The target was a bacterial cytoplasmic protein, possibly a single domain of it.

Target sequence: MEQAEKTGKKVVLFAFRGDVSCFVHVLLNAIDYREKGYEAKVVLEGEATKLVAQLAKADNPMHALFEKTKALGLFAGVCRACSHVLGSQEACVAEGMVLLDDMHGHPGMARYSEEGYSILIF

Starting minibinder: GESIEERYKRRIRELNEEFSRFLDRFIEELRRRAAAGDYGSSGSMSRRLDREIERMKERVARLRREYREDLAQ

Computed backbone of the complex, before any changes:
Amino acid sequence: MEQAEKTGKKVVLFAFRGDVSCFVHVLLNAIDYREKGYEAKVVLEGEATKLVAQLAKADNPMHALFEKTKALGLFAGVCRACSHVLGSQEACVAEGMVLLDDMHGHPGMARYSEEGYSILIF
Amino acid sequence: GESIEERYKRRIRELNEEFSRFLDRFIEELRRRAAAGDYGSSGSMSRRLDREIERMKERVARLRREYREDLAQ
């Protein structure tokens, strides 16, 4: 798949909400940023970690969008602590998600700031 | 031939493949517009995406309903 010229710009989208409709927009924006030349990453936090099991089901209407986002390499990972507490971790690992824990078991936002990412929170 | 479950899984797979092809075309159009410097959102692209998302939801719901009906026979 041909990609637009890289801009040097970086964005990370943190998804906290367990609402599928909200999460669909996170994925669409990540893809849009990528196609416009950004280095785009998606991090799953909080209740959003529970959406992995739902979207992994082939009869979830948004399954193909979820799989496309994975195939594009856009998922940076999921929060280790949140997925453990909420019981979503096994499903996240089964789907090949990295467990992120650099900030006391959670994915830190500051390291993305230090790496030059714009941080968007959903 | 096919069991009720096998037919359901095949039909879901076919829907996913169709929606995946739509997503590929939509992503390619986003890329083409970005390469051409056209960053203005188009009402037609936004409406097209929304329609296909809703259509996918409706089609999956219909297949689930048909599957439940088939199992009840």

All structures and binding outcomes here were predicted by computation, and none was measured.

## Mutant 1: L30Y

L30Y was predicted to bind much more weakly than the starting design, which served as the reference. Leu30, on the binder's first helix, had only grazed the target's Asp32 and Glu35. With tyrosine there, no reliable complex emerged. The ring may have been too bulky, although such faint original contacts hardly explain the size of the loss.

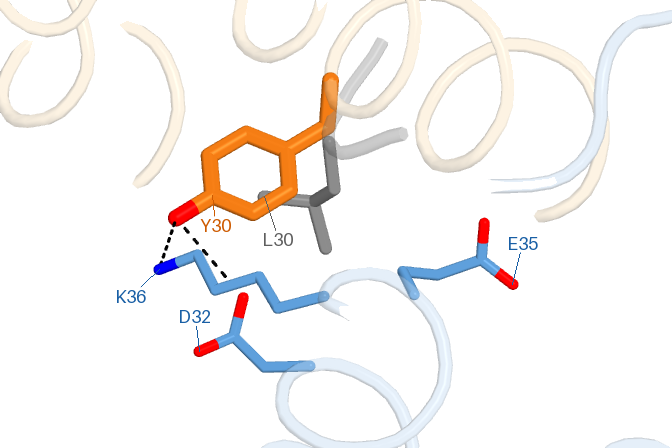
L30Y near target Asp32, Glu35 and Lys36, with the old side chain in gray, the new one in orange and target residues in blue. In every panel, a dashed line is a polar contact in that particular model; some don't hold up in repeat predictions, and the text doesn't count them.

## Mutant 2: D24Y

Predicted binding was far weaker with D24Y. In the reference, Asp24 on the first helix formed a salt bridge with the target's Lys68. Tyrosine offered that lysine a large ring and no negative charge, a likely reason why the mutant could not be placed with confidence.

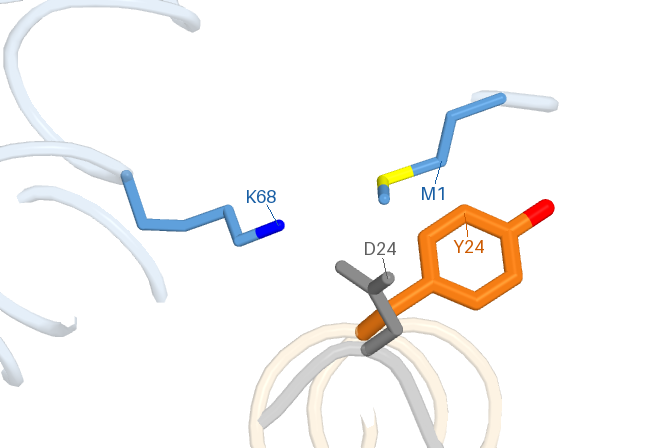
D24Y laid onto the reference pose, beside target Met1 and Lys68.

## Mutant 3: S20T

The replacement S20T was predicted to diminish binding sharply. Ser20, one helical turn from Asp24, had hydrogen-bonded to the same target residue, Lys68. Threonine kept a hydroxyl, yet the binder's position became uncertain. Its extra methyl group may have crowded the site or turned the hydroxyl away.

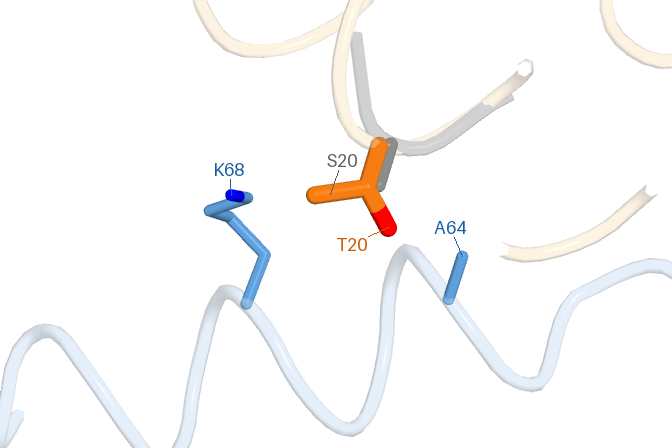
S20T superimposed on the reference pose, with target Ala64 and Lys68.

## Mutant 4: Y8R

With Y8R, the binder was predicted to bind far more weakly. Tyr8, early in the first helix, had made a hydrogen bond to Asp59 in a target loop. Arginine could in principle pair with an aspartate, but no convincing arrangement was found. The tyrosine's rigid reach may have mattered more than a complementary charge.

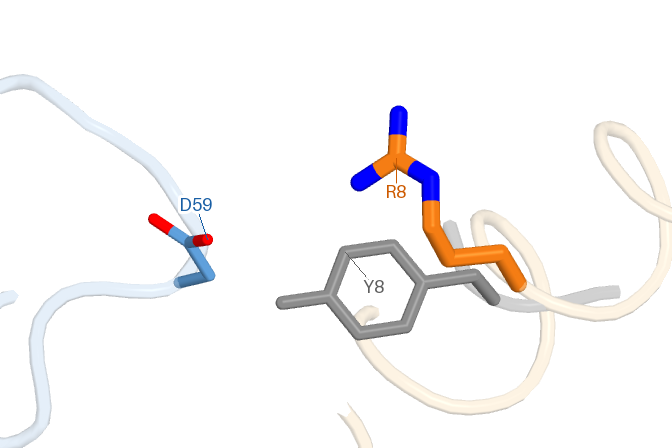
Y8R and the target's Asp59.

## Mutant 5: Y8F/I12V

Together, Y8F/I12V were predicted to diminish binding greatly. Phenylalanine lacked the hydroxyl through which Tyr8 had bonded to target Asp59, while valine shortened Ile12, which had rested against target Ala58 and Asp59. The binder no longer settled into a dependable pose. Both replacements faced the same loop, and this mutant could not separate their effects.

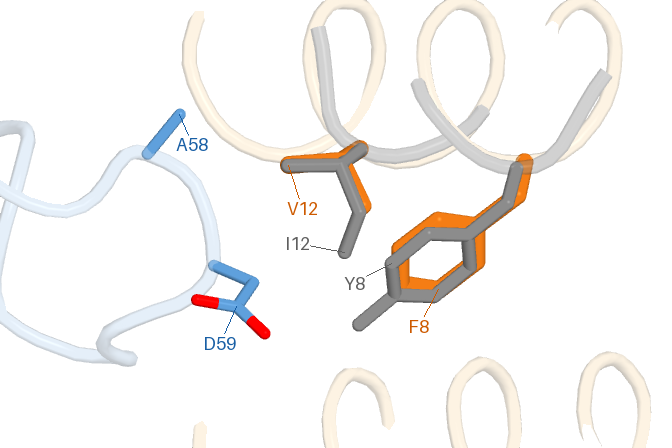
Y8F/I12V next to target Ala58 and Asp59.

## Mutant 6: Y8H/L23M

Y8H/L23M gave much weaker predicted binding. Histidine can form hydrogen bonds but is shorter than Tyr8, so it may have fallen short of target Asp59. Methionine put a more flexible chain in place of Leu23, which had packed against Ala64 and Leu65 on a target helix. The modelled complex was unreliable, and either replacement could have been responsible.

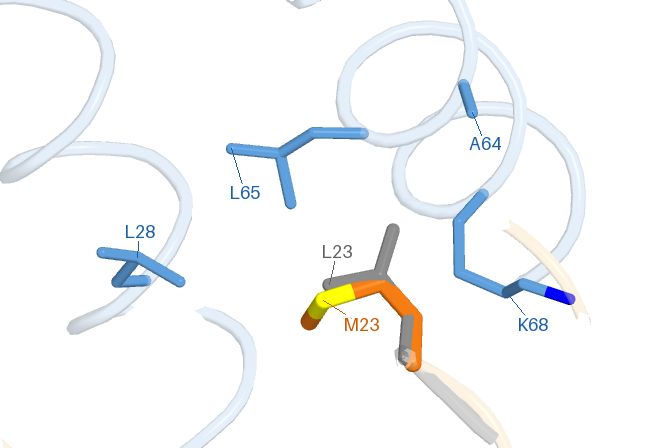
L23M overlaid on the reference pose, among target Leu28, Ala64, Leu65 and Lys68.

## Mutant 7: I53V

The I53V mutant was predicted to bind more weakly. Ile53, on the binder's second helix, lay against the target's Met62, and valine kept that contact. Elsewhere, binder Ile27 lost its packing against target Lys68. The smaller side chain probably covered the methionine less fully and may have let the binder shift.

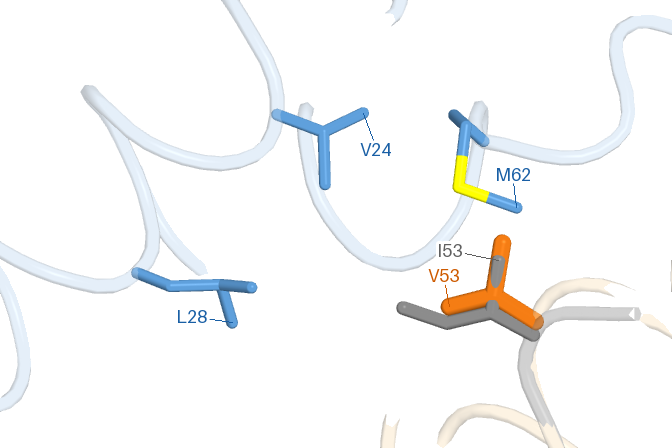
I53V with target Val24, Leu28 and Met62.

## Mutant 8: I53A

Predicted binding was weaker for I53A. Alanine still touched target Met62, as isoleucine had, but binder Val60 no longer packed against target Asp59. Taken with the valine result, this suggested that position 53 needed enough hydrophobic bulk to fill the space beside Met62.

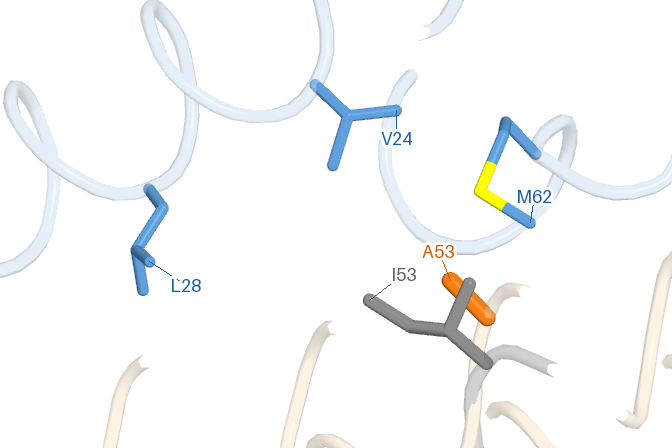
I53A facing target Val24, Leu28 and Met62.

## Mutant 9: R31K

R31K was predicted to diminish binding severely. Arg31, late in the first helix, had lain against Glu2 and Gln3 at the start of the target chain, and against the target's Glu35. Lysine preserved the charge but left the complex poorly defined. Arginine's longer reach and broad, flat guanidinium group may have been needed to span these residues.

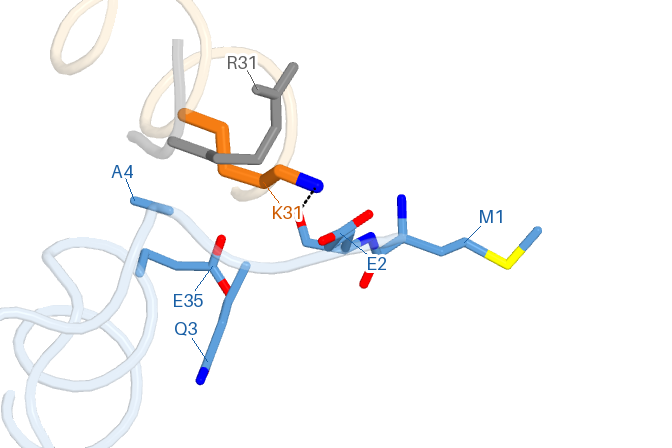
R31K beside target Met1, Glu2, Gln3, Ala4 and Glu35.

## Mutant 10: M56L

For M56L, predicted binding was much weaker. Met56 on the second helix had packed against Pro61 in the target's loop. Leucine is similarly hydrophobic, yet it yielded no trustworthy pose. It branches closer to the backbone and may have fitted the proline less well than a longer, more pliable chain.

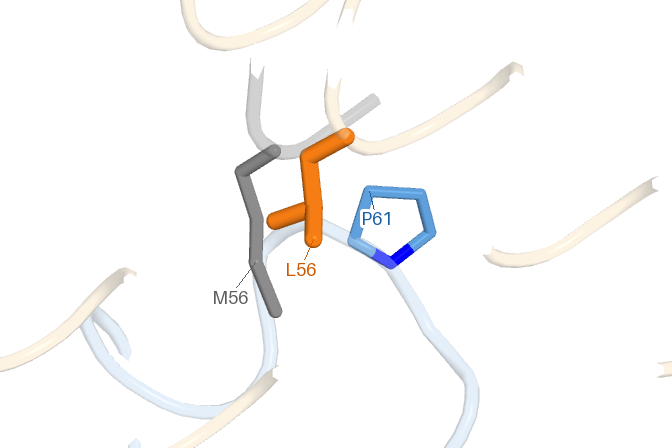
M56L and the target's Pro61.

## Mutant 11: I27A

The binder carrying I27A was predicted to bind far more weakly. Ile27 on the first helix had reached across the target's Ile31, Glu35 and Lys68. Alanine removed most of that nonpolar surface, probably leaving a gap, and the binder's placement became doubtful.

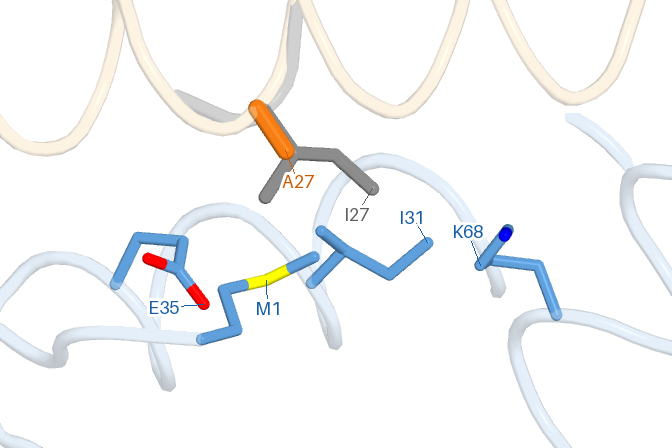
I27A laid onto the reference pose, with target Met1, Ile31, Glu35 and Lys68.

## Mutant 12: D50F

D50F was predicted to boost binding. Asp50, on the second helix, had made no lasting contact with the target, whereas phenylalanine packed against the target's His25. An aromatic ring suits the flat face of a histidine, and the added buried surface probably accounted for the gain. This mutant became the reference.

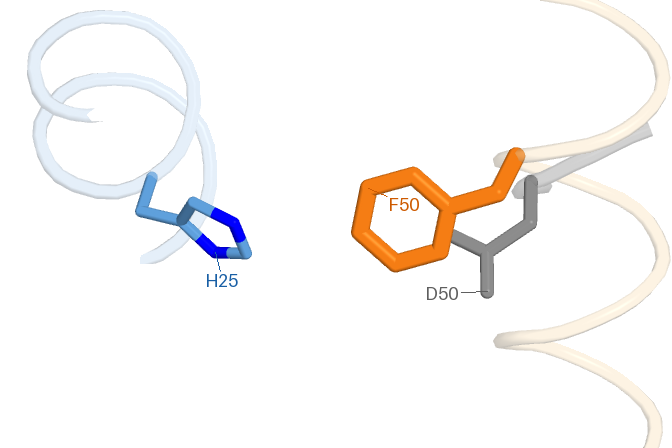
D50F beside the target's His25.

## Mutant 13: L23E

Added to the D50F reference, L23E made predicted binding far weaker. Leu23 had sat against the nonpolar side chains of target Ala64 and Leu65, and with glutamate no credible complex was obtained. Burying a carboxylate there was probably costly, even with the target's Lys68 nearby.

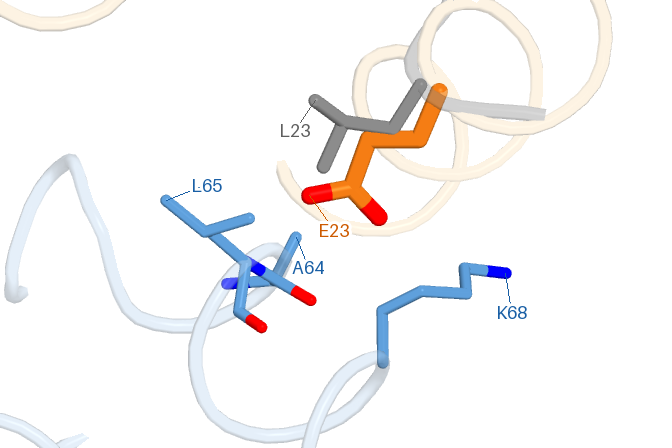
L23E superimposed on the reference pose, near target Ala64, Leu65 and Lys68.

## Mutant 14: R64K

The R64K mutant was predicted to bind more tightly. Arg64, late in the second helix, had formed a salt bridge with target Asp59 and a hydrogen bond to its backbone. Lysine kept the backbone bond and packed against Asp59, without the salt bridge. Farther away, binder Glu28 gained contact with target Met1, and binder Arg31 hydrogen-bonded to the backbone of target Glu2.

The local contacts did not explain the gain, though the slimmer lysine may have allowed better seating overall. The reference now carried D50F/R64K.

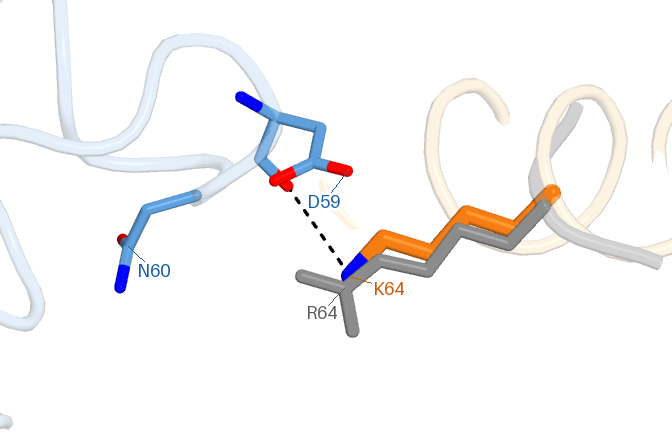
R64K with target Asp59 and Asn60.

## Mutant 15: I12V

On its own, I12V left predicted binding about the same. Valine packed against target Ala58 and Asp59 as isoleucine had, and the contact between binder Phe50 and target His25, not steady in this reference, reappeared. The tolerance of valine pointed to Y8F as the likelier cause of the earlier Y8F/I12V loss, although the background differed. The reference kept Ile12.

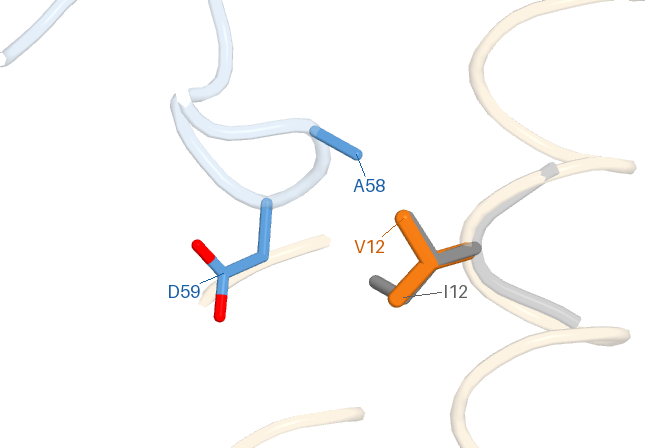
I12V against target Ala58 and Asp59.

## Mutant 16: D24Q

D24Q was predicted to diminish binding greatly. Glutamine hydrogen-bonded to target Lys68 but could not reproduce the salt bridge of Asp24. Binder Ser20 also lost its bond to that lysine, and binder Phe19 and Glu28 came away from target Met62 and Met1, respectively. Since tyrosine had also fared poorly here, the short, negatively charged side chain seemed important, perhaps for holding Lys68 in place.

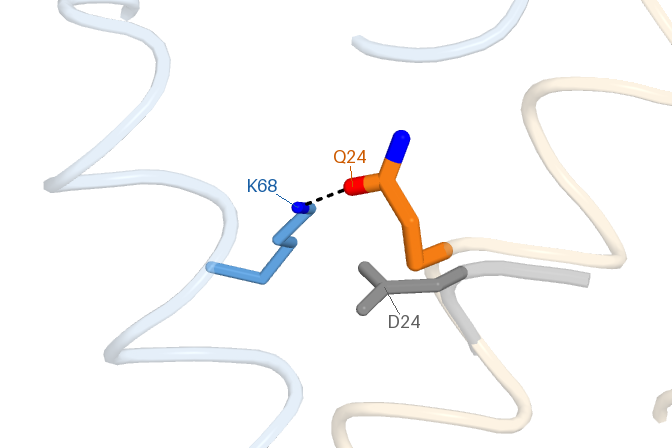
D24Q and the target's Lys68.

## Mutant 17: I27V

Predicted binding was much weaker with I27V. Valine retained the contacts of Ile27 with target Glu35 and Lys68 but no longer reached target Ile31, and the hydrogen bond from binder Ser20 to Lys68 disappeared. As with alanine, shortening this side chain appeared to remove hydrophobic packing that supported the neighbouring interactions.

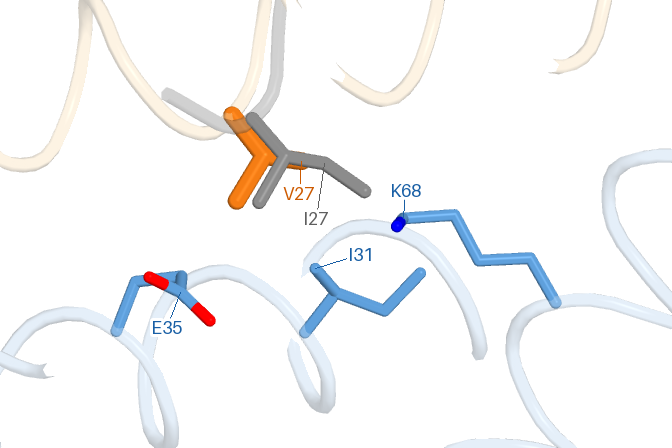
I27V among target Ile31, Glu35 and Lys68.

## Mutant 18: L49F/M56Q

The pair L49F/M56Q was predicted to boost binding. On the second helix, Leu49 had touched target Leu28, and phenylalanine extended this packing to target Val24. Gln56 lay against target Pro61, as methionine had. Binder Phe26 gained contact with target Leu28, and binder Phe50 with target His25 and Leu28, while binder Phe19 lost target Met62.

A larger aromatic cluster on this mostly hydrophobic target helix was a plausible explanation, but neither replacement was tried alone. Both were carried into the reference.

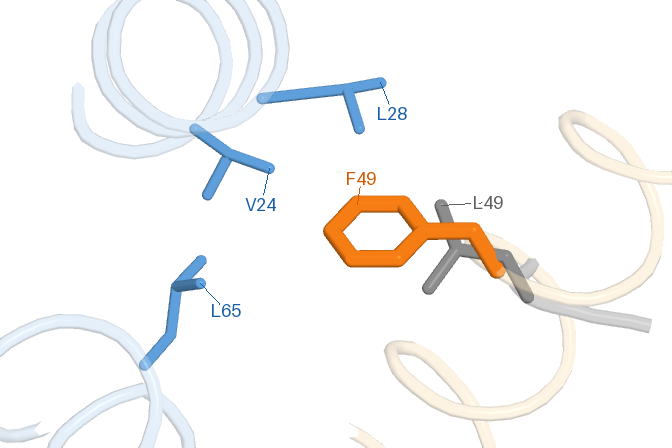
L49F near target Val24, Leu28 and Leu65.

## The resulting design

The best design overall carried L49F/D50F/M56Q/R64K. It was predicted to bind far more tightly than the starting design, and its interface was modelled with confidence.

Final sequence: GESIEERYKRRIRELNEEFSRFLDRFIEELRRRAAAGDYGSSGSMSRRFFREIERQKERVARLKREYREDLAQ

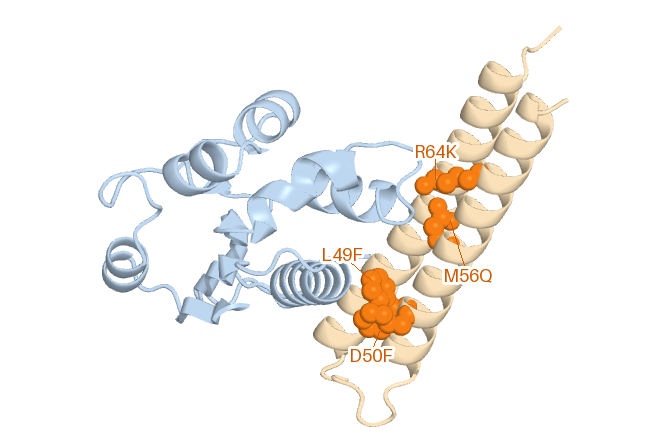
The whole final complex, with the target in pale blue, the binder in pale orange and the side chains that differ from the start as orange spheres.

## What the predictions favored

Along the binder's first helix, the predictions favored the original side chains. The target's Lys68 was best served by a small hydroxyl at Ser20 and a negative charge at Asp24. Beside them, Leu23 covered target Ala64 and Leu65, and Ile27 supplied the length needed to reach target Ile31. Arginine was preferred to lysine at position 31, against target Glu2, Gln3 and Glu35.

At the target loop running from Ala58 to Met62, the favored binder had Tyr8 to hydrogen-bond with Asp59, isoleucine or valine at position 12, and the full bulk of Ile53 against Met62. Lysine was preferred to arginine at position 64. Both methionine and, alongside L49F, glutamine were accommodated at position 56, against target Pro61.

The clearest room for added packing lay at the target's Val24, His25 and Leu28. There the predictions favored an aromatic ring at binder position 50, and a further ring at 49 as part of L49F/M56Q.

They argued against shrinking Ile27 or Ile53, neutralizing Asp24, placing a negative charge at 23 or introducing tyrosine at 30. Every mutant that lost Tyr8 also fared poorly. Chemical similarity was little protection, since S20T, I27V, R31K and M56L each caused a large loss of predicted binding.